# Editing a nanobody against a Paenibacillus receiver domain protein

The target was a cyclic-phosphate processing receiver domain-containing protein from Paenibacillus, possibly just one domain of it.

Target sequence: MIDLFLDDLRPCPKGFHIARTVEEAVSICESNNIRRLSLDHDLGGVEGNYTLTGYDFCKWLVEKWVLGDYSALPEAIFLHTSNPVGRDNMRQILHRYNPGEVKVYNSPMPEYNLATGGFVEGF

The binder was a nanobody, with binding loops CDR1, CDR2 and CDR3 on a supporting framework.

Starting sequence: QVQLQESGGGLVQPGGSLRLSCAASGDTSSIQQIGWYRQSPGKQRELVATINSDDSTAHVYSVKGRFTISRENAKNAWYLQMNSLKPEDTGVYYCHAELLFSPSSWGQGTQVTVSS

The site on the target included strand residues His17 and Ile18, nearby loops carrying Gly15 and Arg20, and a helix bearing Glu24, Ile28 and Ser31. Numbering runs sequentially along each chain, without an antibody scheme. All structures and binding outcomes here were computed, not measured.

## Thr57Asn

The binder's Thr57, in CDR2, only brushed the target's Ile2, His17 and Asn32. Asparagine seemed to diminish predicted affinity sharply, and the starting design stayed. The variant had no reliable bound structure, and threonine's faint contacts did not explain so large a loss.

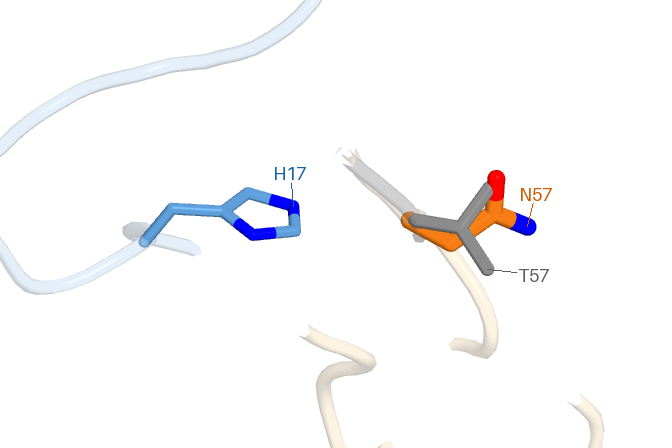
Thr57Asn beside target His17, with the old side chain gray, the new one orange and the target blue. In every panel, a dashed line is a polar contact in that particular model; only those that persist from model to model count as bonds in the text.

## Ile51Pro

Also in CDR2, Ile51 grazed the target's His17. With proline there, modelled engagement was severely impaired, and the edit was dropped. No convincing complex emerged. Proline restricts the backbone and lacks an amide hydrogen, so it may have distorted the stretch between the binder's Thr50 and Asn52, both hydrogen-bonded to the target.

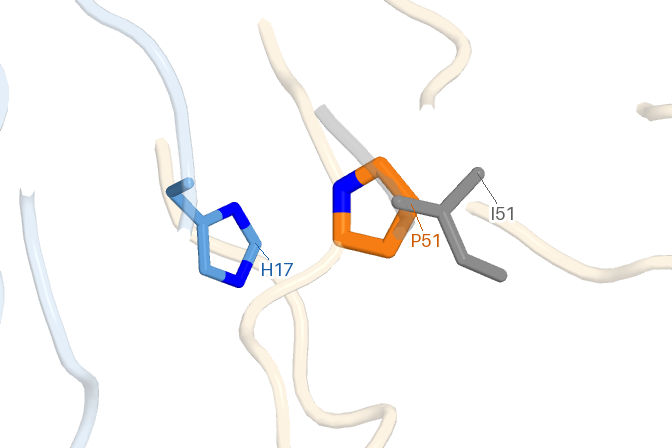
Ile51Pro near target His17, with the variant laid onto the earlier pose.

## Leu100Ala

In CDR3, Leu100 rested against the target's Phe119. On this prediction, alanine made binding stronger, and the variant became the best design so far. Ala100 made no lasting target contact, so its contacts did not explain the gain. Perhaps the smaller side chain let the loop settle more comfortably.

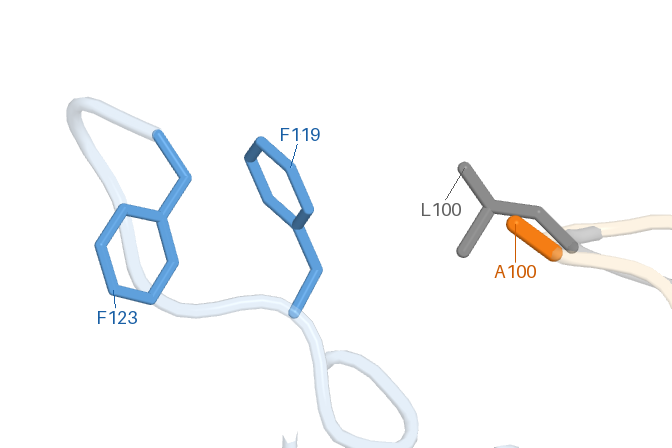
Leu100Ala with target Phe119 and Phe123.

## Asp54Glu

Asp54, in CDR2, just reached the target's Gly15. Swapping in glutamate gave a stronger predicted binder, and the edit was carried forward with Leu100Ala. Glu54 lay against the target's Lys14 and Gly15. Its extra methylene probably helped it reach that loop, where a negative charge would suit the nearby lysine, although no salt bridge appeared.

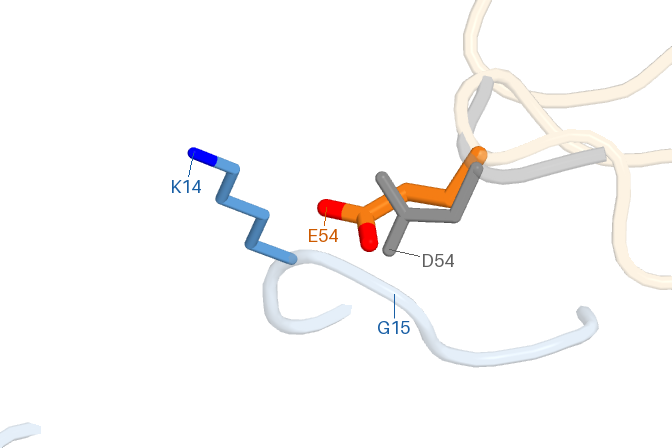
Asp54Glu with target Lys14 and Gly15.

## Glu98Gly

Glu98, in CDR3, leaned on the target's Ile18 and Arg20 and formed a salt bridge with the arginine. Computed affinity after Glu98Gly was reduced, so glutamate stayed. Glycine held no steady contact, suggesting that the charge pairing, the packing or both had been useful.

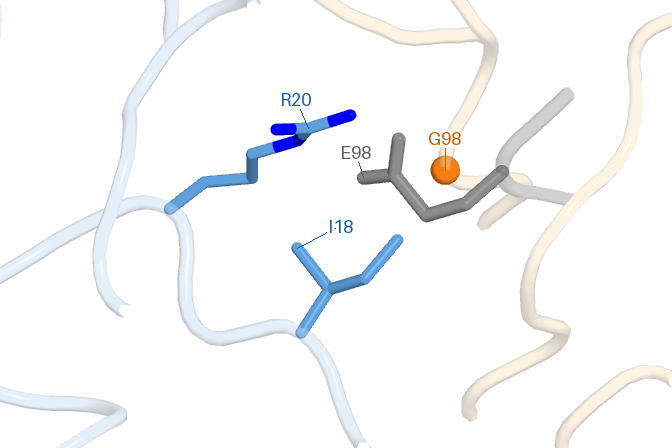
Glu98Gly with target Ile18 and Arg20.

## Asn52Met + Ser56Val + Thr57Val + Ala58Arg

In CDR2, Asn52 hydrogen-bonded to the backbone of the target's Gly15, while Ser56 bonded to target His17 through both backbone and side chain. Thr57 and Ala58 skimmed the target's Ile2, His17 and Asn32, with Ala58 also near Ile28.

Together, the edits appeared to cut predicted affinity heavily and were discarded. The variant could not be placed with confidence. Lost polar groups or a crowded arginine could have been responsible, but no single edit could be blamed.

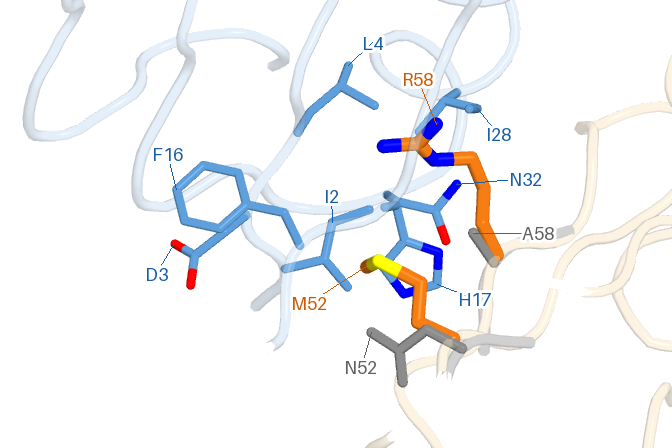
Ala58Arg and Asn52Met laid onto the earlier pose, near target residues including Ile2, His17, Ile28 and Asn32.

## Phe101Tyr

In the best design so far, CDR3's Phe101 sat against the target's Pro11. With tyrosine, modelled engagement was roughly preserved, and phenylalanine stayed. Tyr101 covered the same proline. Aromatic rings pack well against proline, and the added hydroxyl apparently contributed little.

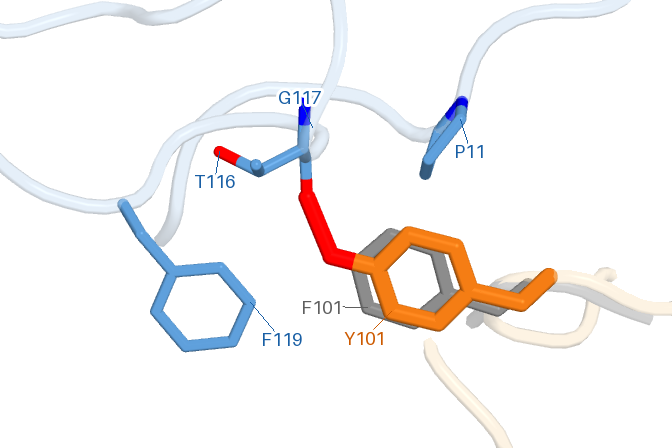
Phe101Tyr with target Pro11, Thr116, Gly117 and Phe119.

## Ser56Phe

The binder's Ser56 nestled against the target's His17 as well as hydrogen-bonding to it. Phenylalanine was predicted to make binding weaker and was not kept. It retained the backbone bond and the packing but lost the side-chain bond, which suggested that a large ring could not replace serine's hydroxyl.

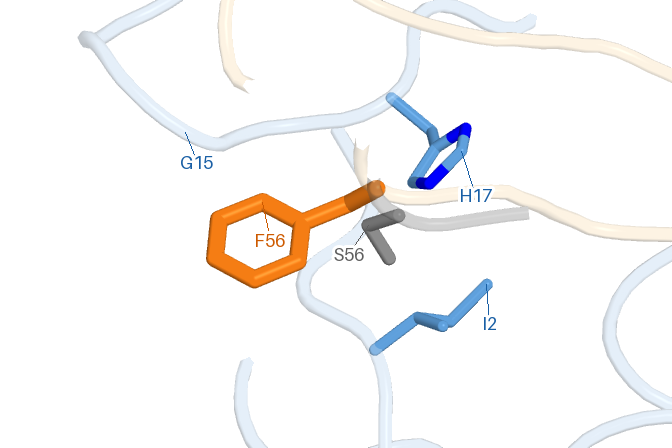
Ser56Phe with target Ile2, Gly15 and His17.

## Asn52Asp + Ser56Arg + Ala100Met + Phe101Leu

The binder's Asn52 and Ser56 bonded to the target's Gly15 and His17, respectively. In CDR3, Ala100 grazed the target's Pro11 and Phe101 rested on it.

Swapping in this set left a much weaker predicted binder, and none of it was retained. There was no dependable pose to inspect. Aspartate lacks the amide that donates a hydrogen bond to a backbone carbonyl, and arginine is far bulkier than serine, but the CDR3 edits may also have contributed.

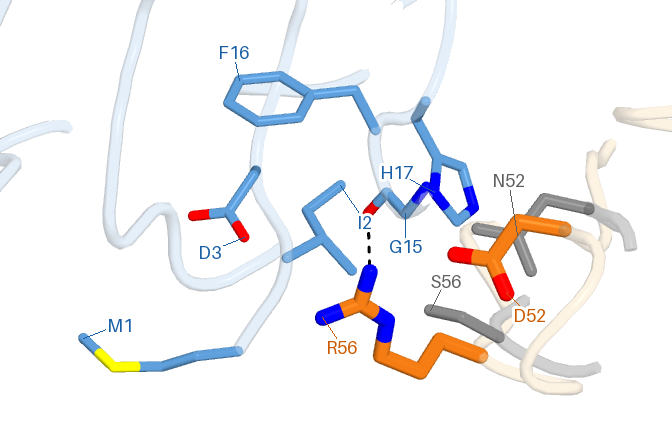
Ser56Arg and Asn52Asp near target residues including Gly15, Phe16 and His17.

## Thr50Ser + Asn52His + Ser56Gly + Phe101Lys

The binder's Thr50 and Ser56 hydrogen-bonded to target His17, its Asn52 bonded to target Gly15, and its Phe101 covered target Pro11. Expected affinity after these edits was greatly reduced, and the best design so far stood. The binding arrangement was uncertain. Disturbing the polar contacts around His17 while removing the aromatic ring was a plausible cause, though the effects could not be separated.

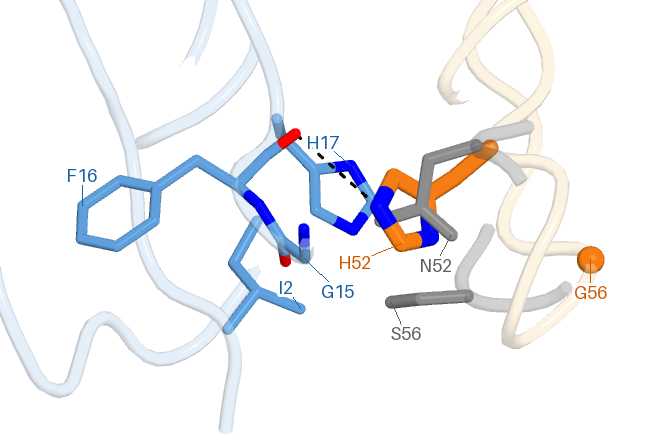
Asn52His and Ser56Gly with target Ile2, Gly15, Phe16 and His17.

## Gln32Met

Gln32, in CDR1, lay against the target's Pro11 and hydrogen-bonded to the backbone of its Cys12. Methionine seemed to lower computed affinity, so glutamine stayed. Met32 only brushed Cys12. Although similar in size, it has no amide, and the lost bond and packing probably accounted for the decline.

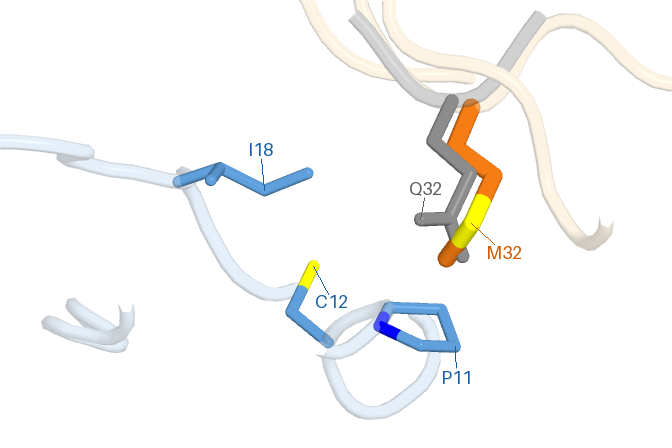
Gln32Met with target Pro11, Cys12 and Ile18.

## His59Asn

His59, in CDR2, used its backbone to hydrogen-bond with the target's Ser31 and Asn32. When the binder took on asparagine, predicted engagement was about the same, and histidine remained. Asn59 made the same bonds, probably because they did not depend on the side chain.

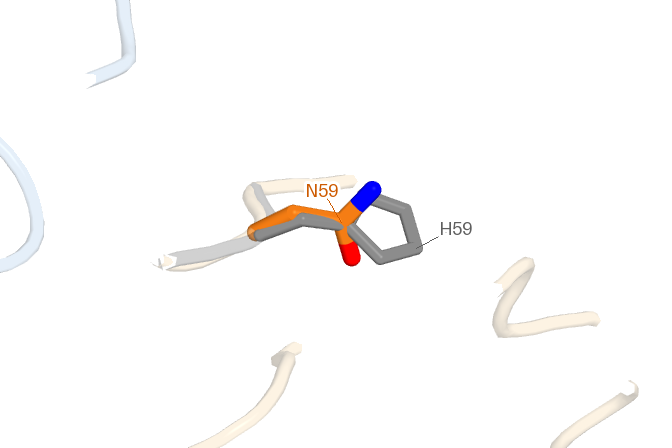
His59Asn, with no target residue close enough to be drawn.

## Ser56Gln

Here glutamine replaced the binder's Ser56, which packed against and hydrogen-bonded to the target's His17. On this prediction, binding was weaker, and serine stayed. Gln56 kept only the backbone bond. Taken with Ser56Phe, this suggested that neither bulk nor polarity alone was enough, and that a short side chain put the hydroxyl at a suitable distance.

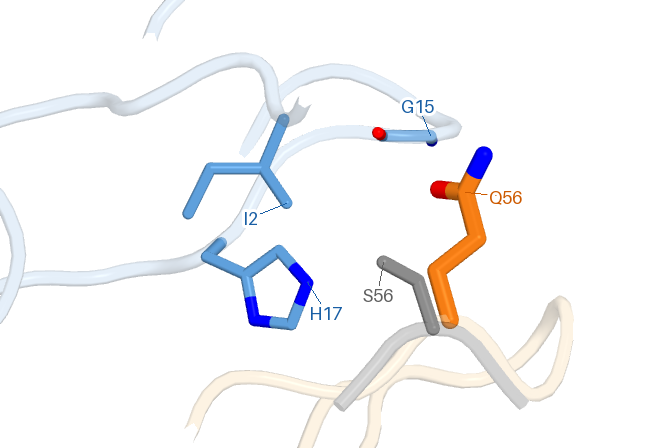
Ser56Gln with target Ile2, Gly15 and His17.

## Asp55Gly + Ala58Val + Glu98Asp + Pro103Glu

The binder's Asp55 and Pro103 had no consistent target contact. Its Ala58 lightly touched the target's Ile2, His17, Ile28 and Asn32, and its Glu98 engaged the target's Ile18 and Arg20.

Swapping in these edits produced a stronger predicted binder, which became the best design so far. Val58 packed against the residues alanine had only skimmed. Asp98 kept the salt bridge and the Ile18 contact, though it no longer packed against Arg20. Gly55 and Glu103 made no steady contact. Elsewhere, the binder's Asn52 gained packing against target His17, while its Glu54 lost packing against target Gly15.

Valine may have filled a partly hydrophobic hollow between strand and helix, but no variant isolated it, so the credit belonged to the set.

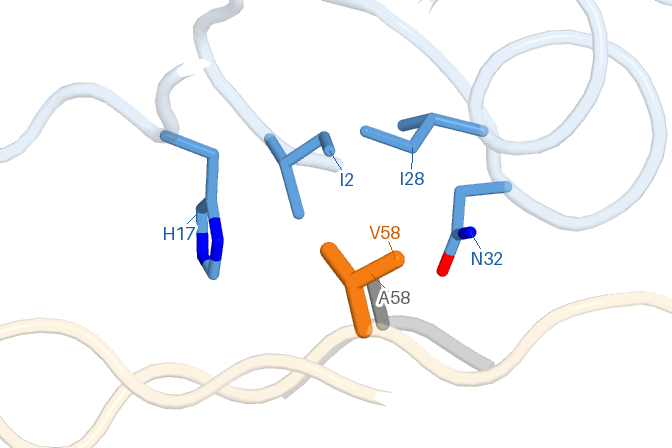
Ala58Val with target Ile2, His17, Ile28 and Asn32.

## Asp98Ser

The binder's new Asp98 paired with the target's Arg20 and rested on its Ile18. Modelled affinity after Asp98Ser was steeply reduced, and aspartate stayed. Serine lost the salt bridge and scarcely reached Ile18, and the binder's Phe101 lost its packing against target Pro11. As with glycine earlier, the missing negative charge was the likely cause, and here it may also have unsettled CDR3.

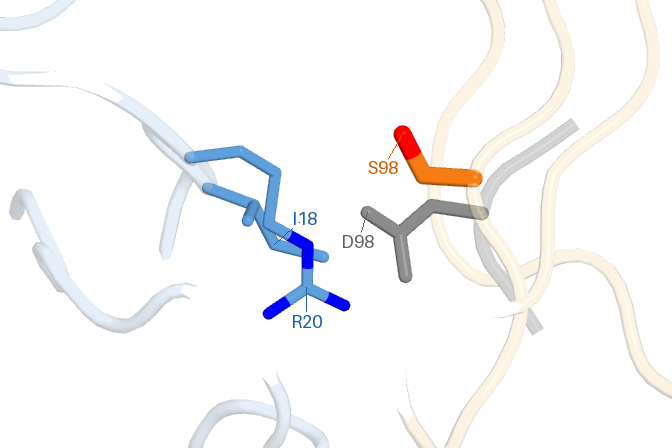
Asp98Ser with target Ile18 and Arg20.

## Phe101Tyr, revisited

In the best design so far, Phe101 still lay against the target's Pro11. Tyrosine seemed to leave predicted affinity essentially intact and was not adopted. Tyr101 kept the packing and added a backbone-to-backbone hydrogen bond with the target's Leu9. That bond brought no clear benefit, and the ring probably did the same job in either residue.

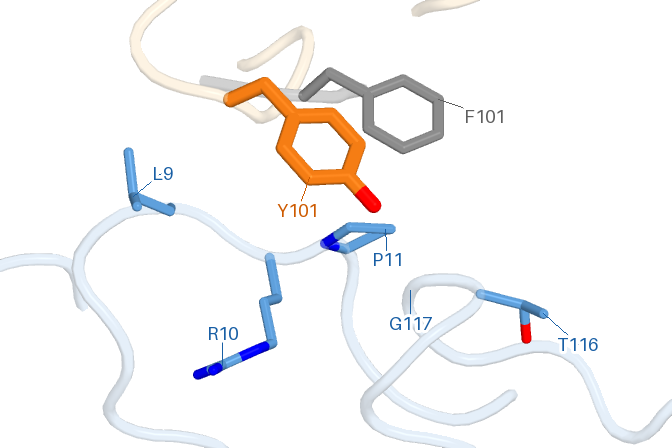
Phe101Tyr near target residues including Leu9 and Pro11, with the old binder laid onto the new pose.

## The final design

The best design overall carried Asp54Glu + Asp55Gly + Ala58Val + Glu98Asp + Leu100Ala + Pro103Glu. It was predicted to bind far better than the starting nanobody, with a confidently modelled interface.

Final sequence: QVQLQESGGGLVQPGGSLRLSCAASGDTSSIQQIGWYRQSPGKQRELVATINSEGSTVHVYSVKGRFTISRENAKNAWYLQMNSLKPEDTGVYYCHADLAFSESSWGQGTQVTVSS

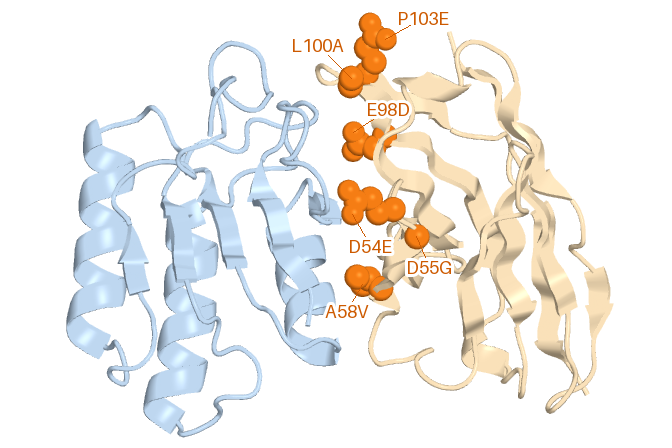
The final complex, with the target pale blue, the binder pale orange and side chains that differ from the start as orange spheres.

## What this target wants from a binder

The predictions favored compact polar side chains around the target's His17: threonine at binder position 50 and serine at 56 to bond with it, and asparagine at 52 to bond with the neighboring backbone. Of these, only Ser56 was tested alone. They also favored an acid at binder position 98, facing the target's Arg20, and glutamine at 32, reaching the backbone of target Cys12.

Around those anchors, the preferred binder had glutamate at 54 beside target Lys14, alanine at 100, and either phenylalanine or tyrosine at 101 against target Pro11. Valine at 58 fitted between strand and helix, though its support came from a combined edit. Position 59 bonded through its backbone and tolerated asparagine. The binder's Gln33, Tyr37, Leu47 and Lys64 also made contacts but were never varied.

The predictions disfavored removing the charge at binder position 98, enlarging Ser56, losing the amide at 32, and changing Asn52 and Ser56 together within larger sets of edits. Proline at 51 and asparagine at 57 also fared very poorly, so a residue with little target contact was not necessarily free to change.